The target is the probable chemoreceptor glutamine deamidase CheD, from Archaea.

Target sequence: MKKRNVGIAEMMICRQPEVLTILGLGSCVAVALYHERTKTGGLAHVMLPKGSAQKSSRPAKYANIAIPALHEKVLEEIGGKGRIAAKICGGSKMFKSAAGFHIGEHNVTAAREELAKLGLKIVGEDCGSDYGRNVTFTPENGKLIIRSVNGVTLL

Starting minibinder: MKFELNEKEEKDYEKFEKKFIKKYGEKALKRLKKFADKNSNPNPYVALMLLMIAEDEPEILEKIGFKLV

All structures and effects on binding here are a model's predictions, plausible guesses rather than measurements.

## Mutant 1: M52H

The M52H mutant is predicted to bind worse than the starting design, our current lead. In the binder's third helix, M52 rests against the target's I8 and M47. Histidine keeps both neighbors and adds a hydrogen bond to target K61, but a polar ring probably suits this greasy spot less well than flexible methionine.

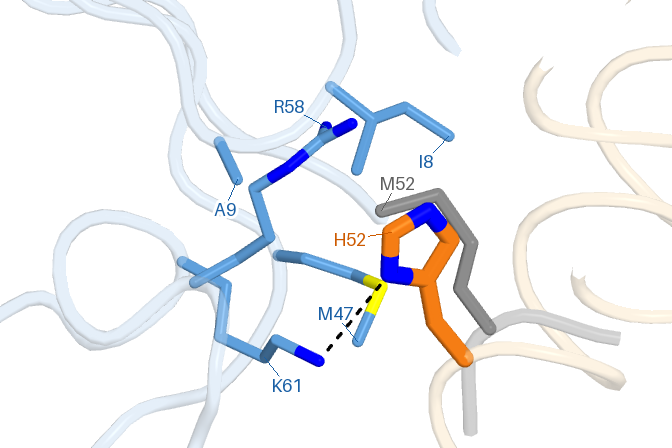
M52H near target I8, M47 and K61, with the old side chain gray, the new one orange and target residues blue. Dashes in these pictures mark polar contacts in a single prediction; some don't hold up in repeat predictions, and the text doesn't count them.

## Mutant 2: N39L

When N39L is introduced, the modelled complex is weaker than the current lead's. This binder loop position touches target F95 as either asparagine or leucine. A hydrophobic side chain might seem a natural partner for that ring, and the contacts don't explain the loss.

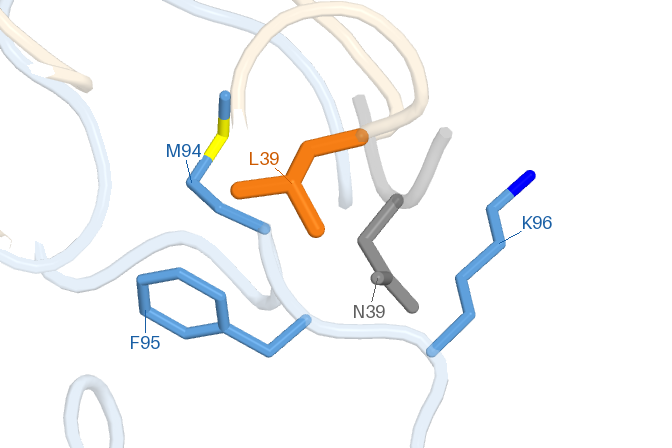
N39L beside target M94, F95 and K96.

## Mutant 3: F16W and L50W

Substituting F16W and L50W makes the binder's predicted hold far looser. Position 16, in the first helix, still meets target R58, and position 50, in the third, still meets target F95. However, binder F35 and M49 both lose touch with F95. Extra bulk may disturb that cluster, though neither substitution is tested alone.

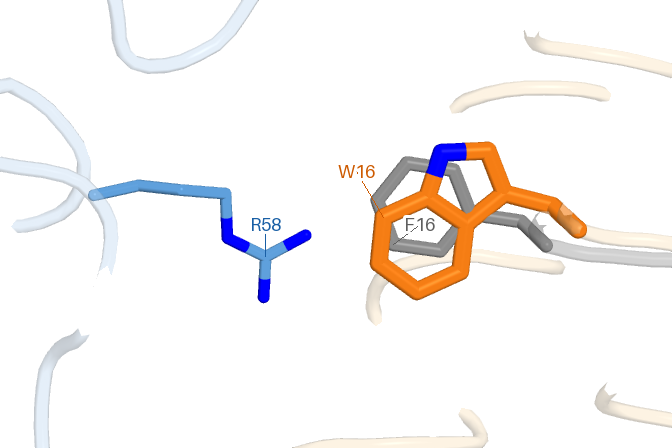
F16W next to target R58.

## Mutant 4: F16W and Y45W

For F16W with Y45W, we'd expect weaker binding than the current lead's. Binder W16 only grazes target S57 and R58. In the third helix, Y45 lies against target L23 and G24, whereas tryptophan shifts to G7 and I8. Binder M1, F3 and I53 also shed contacts, suggesting a wider disturbance from one or both substitutions.

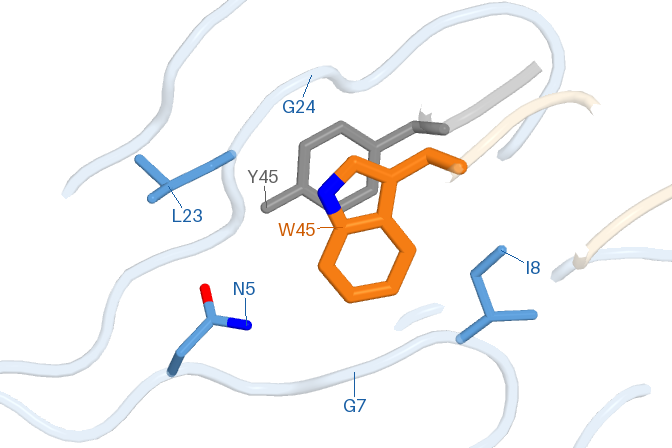
Y45W among target G7, I8, L23 and G24.

## Mutant 5: F3Y and K63H

Once F3Y and K63H are made, the binder is expected to grip about as tightly as the current lead, which stays in place. In the binder's opening loop, Y3 keeps phenylalanine's contacts with target G24, G132 and N134 and adds a hydrogen bond to the G132 backbone. In the fourth helix, H63 stays against target F101 but loses the backbone hydrogen bond to target S97. Gains and losses may cancel.

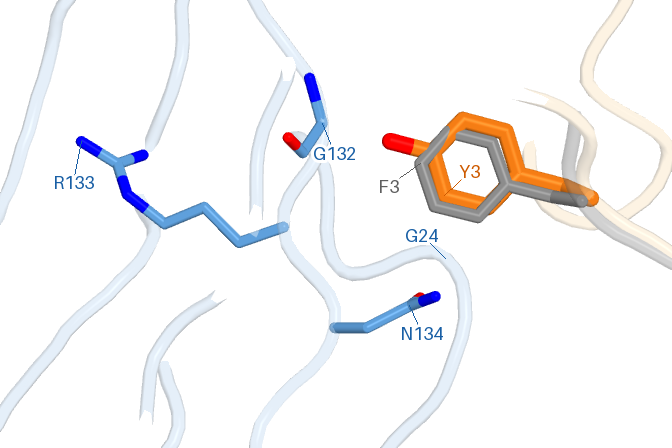
F3Y with target G24, G132, R133 and N134.

## Mutant 6: Y45L and K63V

Y45L with K63V brings a large decrease in predicted binding. Binder L45 reaches target G24 but no longer L23, while V63 retains lysine's contacts with target S97 and F101. The lost aromatic surface could matter, as could placing valine, a poor helix former, in the fourth helix.

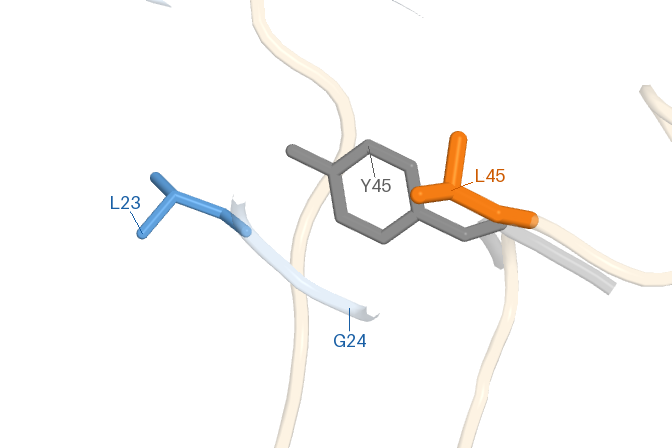
Y45L beside target L23 and G24.

## Mutant 7: E55Y and I64Y

The mutant carrying E55Y and I64Y is predicted to perform on par with the current lead, and is not kept. Binder position 55 has no lasting target contact either way. In the fourth helix, I64 nestles among target F95, F101 and I103, while tyrosine meets A99 and F101. A new backbone hydrogen bond between binder N39 and target K96 may help offset the lost packing.

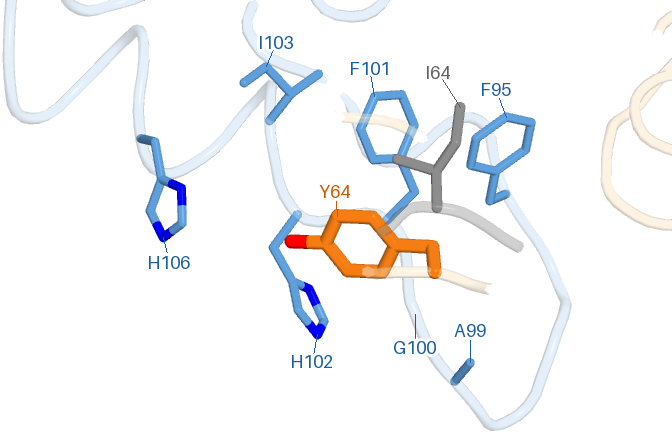
I64Y near target F95, A99, F101 and I103.

## Mutant 8: F3Y and I64F

With F3Y and I64F introduced, the computed complex is weaker. Binder Y3 again bonds to the backbone of target G132. F64 keeps isoleucine's hydrophobic partners and adds a backbone hydrogen bond to target S97. The cost may lie elsewhere, since binder N39, D56 and E57 lose contacts with target F95, S56 and L48, respectively.

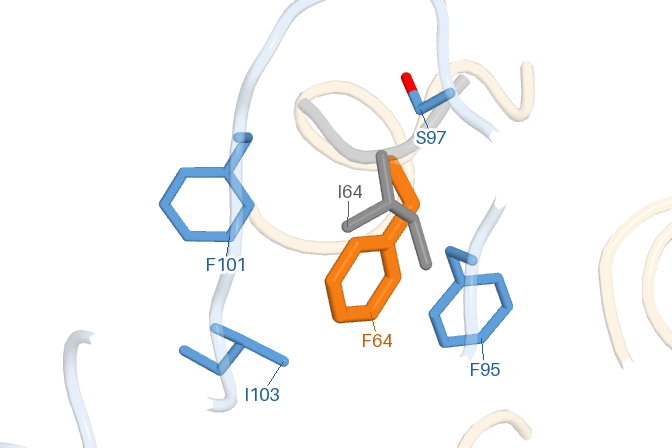
I64F among target F95, S97, F101 and I103.

## Mutant 9: L48I and D56N

The substitutions are L48I and D56N, both in the third helix, and the predicted hold is much looser. Binder position 48 touches target I8 before and after. Binder D56 forms a salt bridge with target K61 and a hydrogen bond with S56; neutral asparagine hydrogen bonds to K61 but gives up both original interactions. Losing the charge is a plausible cause, though L48I may contribute.

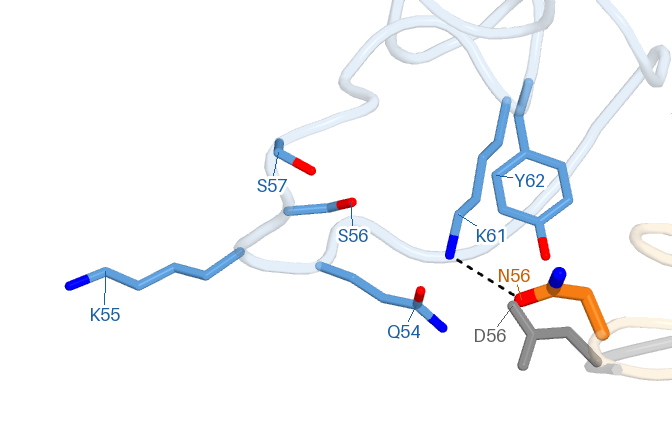
D56N near target S56 and K61.

## Mutant 10: F16E and V46W

We'd expect F16E plus V46W to bind more weakly than the current lead. Binder E16 gains a salt bridge with target R58. In the third helix, however, position 46 leaves target F95 for G26 and M94, and binder M49 also loses F95. Disrupted packing around that ring may outweigh the new charge pair.

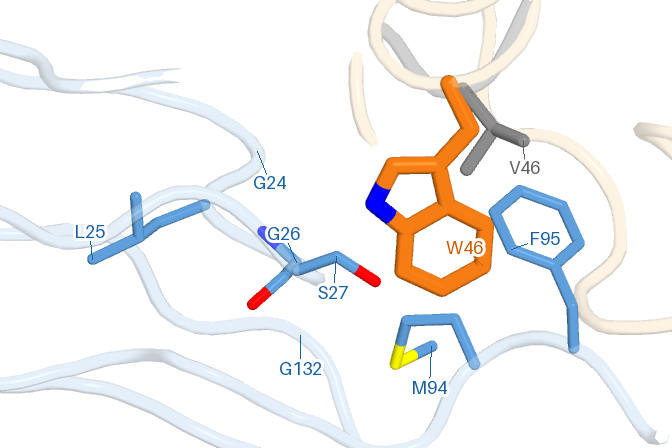
V46W with target G26, M94 and F95.

## Mutant 11: F16Q and M49Q

After F16Q and M49Q, the binder's modelled grip is about the same, and the current lead stands. Binder Q16 loses its steady contact with target R58. In the third helix, Q49 stays against target C28 and M47 and trades the F95 contact for a hydrogen bond to S27. Glutamine is similar to methionine in length, and finding a polar partner may make it tolerable.

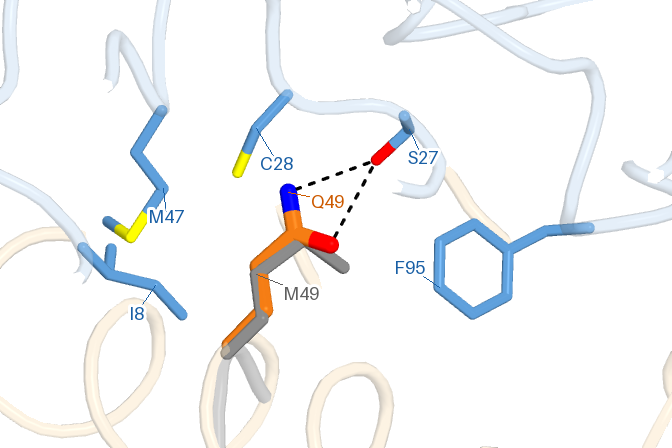
M49Q among target S27, C28, M47 and F95.

## Mutant 12: F35T and E57D

Predicted binding increases with F35T and E57D, and this mutant becomes the current lead. In the second helix, the smaller T35 only brushes target F95. In the loop after the third helix, D57 keeps glutamate's contacts with target L48 and Y62 and adds salt bridges to K55 and K61. The shorter side chain may position its charge better, though this pair alone cannot assign the credit.

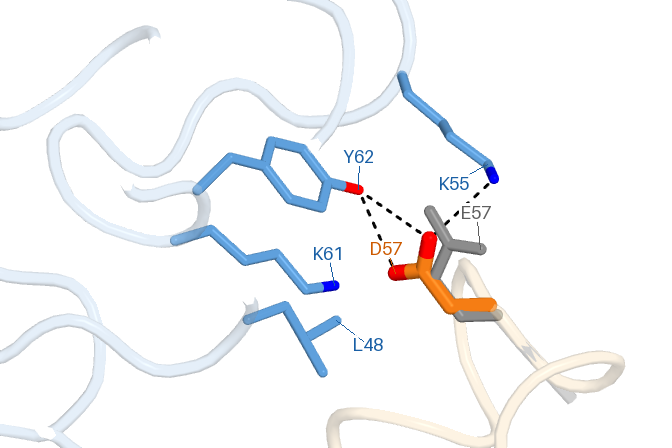
E57D with target L48, K55, K61 and Y62.

## Mutant 13: E59H and I64R

The mutant with E59H and I64R is predicted to perform far worse than the new lead. Beforehand, these fourth-helix positions supply a salt bridge from E59 to target K55 and hydrophobic contacts from I64 to target F95, F101 and I103. The mutant cannot be placed reliably on the target, so its contacts are unknown. Putting a charge in that oily patch could be costly, as could losing the salt bridge.

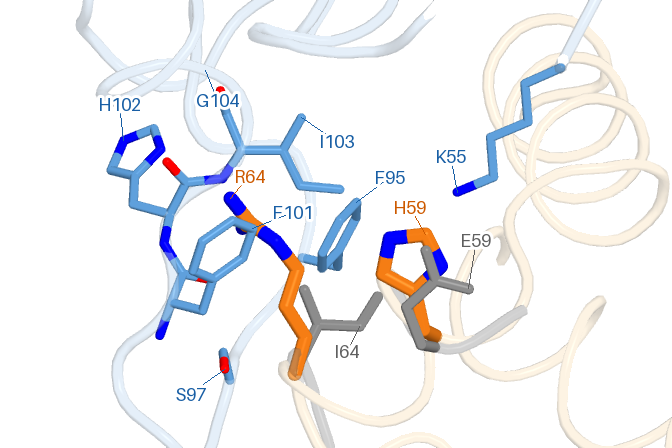
E59H and I64R laid onto the earlier design's pose, near target K55, F95, F101 and I103.

## Mutant 14: K63I

Introducing K63I makes the modelled complex far weaker. Isoleucine still touches target F101, but distant contacts disappear, including the salt bridge from binder K8 to target E10. The local contacts don't explain so large a drop. Since the valine mutant also fares badly and the histidine mutant holds level, branching close to the backbone may be unwelcome here.

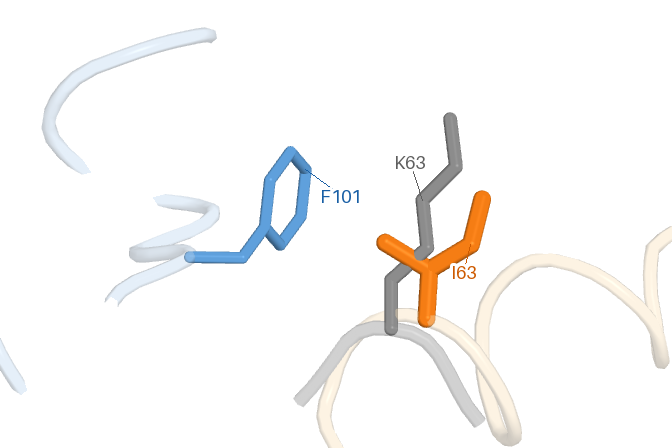
K63I beside target F101.

## Mutant 15: E9N and D57H

Substituting E9N and D57H tightens the predicted hold, and both carry forward into the current lead. In the first helix, N9 preserves the hydrogen bond to target N5. Binder H57 keeps the packing against target L48 and Y62 and the hydrogen bond to Y62, but gives up aspartate's salt bridges, which therefore seem dispensable. Binder N43 gains a hydrogen bond to the backbone of target G24, which may help, though neither substitution is isolated.

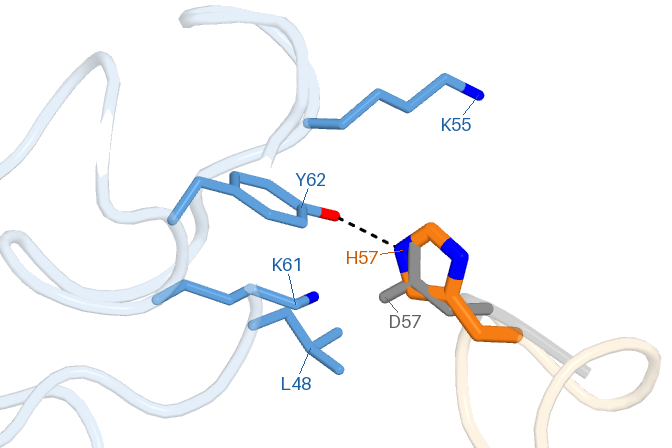
D57H among target L48, K55, K61 and Y62.

## Mutant 16: T35F

For T35F, we'd expect stronger binding than the current lead's, and the substitution is kept. It restores the second helix's original phenylalanine. Threonine touches target F95 in the current lead, but an aromatic ring probably offers it more hydrophobic surface. This suggests that mutant 12 advances despite F35T, although the surrounding sequence differs.

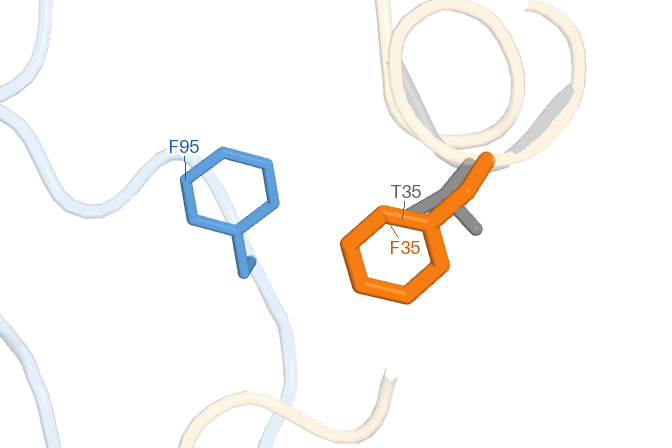
T35F next to target F95.

## What the predictions favor

Mutant 16 is the best design overall, with a confidently modelled interface and far better predicted binding than the start. Its only net substitutions are E9N and E57H.

Final sequence: MKFELNEKNEKDYEKFEKKFIKKYGEKALKRLKKFADKNSNPNPYVALMLLMIAEDHPEILEKIGFKLV

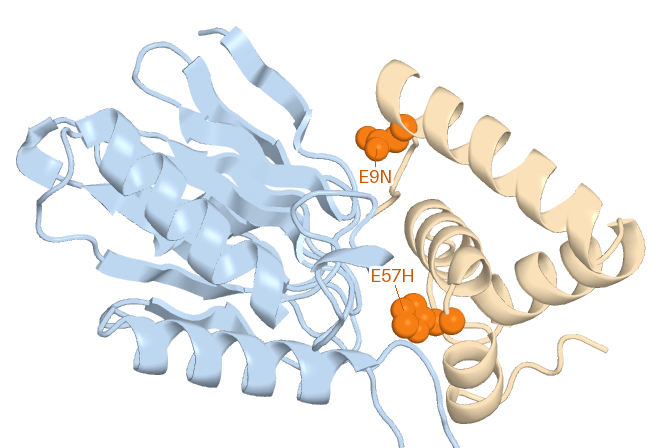
The final complex, with the target pale blue, the binder pale orange and the side chains changed by E9N and E57H as orange spheres.

The predictions favor a hydrophobic center. Binder F35, V46, M49, L50 and I64 surround target F95, with phenylalanine preferred to threonine at 35. Binder M52 covers target I8 and M47, I60 and I64 meet target I103, and the aromatic F3 and Y45 sit against target G24.

Around that center, they favor specific polar partners: binder N9 for target N5, a negative D56 for target K61, and a residue at 57 that both lies against and hydrogen bonds to target Y62, histidine in the best design. Binder N39 and K63 are best left alone.

Single substitutions argue against histidine at binder position 52, leucine at 39 and especially isoleucine at 63. Paired substitutions caution, less directly, against tryptophan at 16, 45, 46 or 50, leucine at 45, a neutral 56 and arginine at 64. An extra hydrogen bond or salt bridge does not reliably improve predicted binding, particularly when existing packing is lost along the way.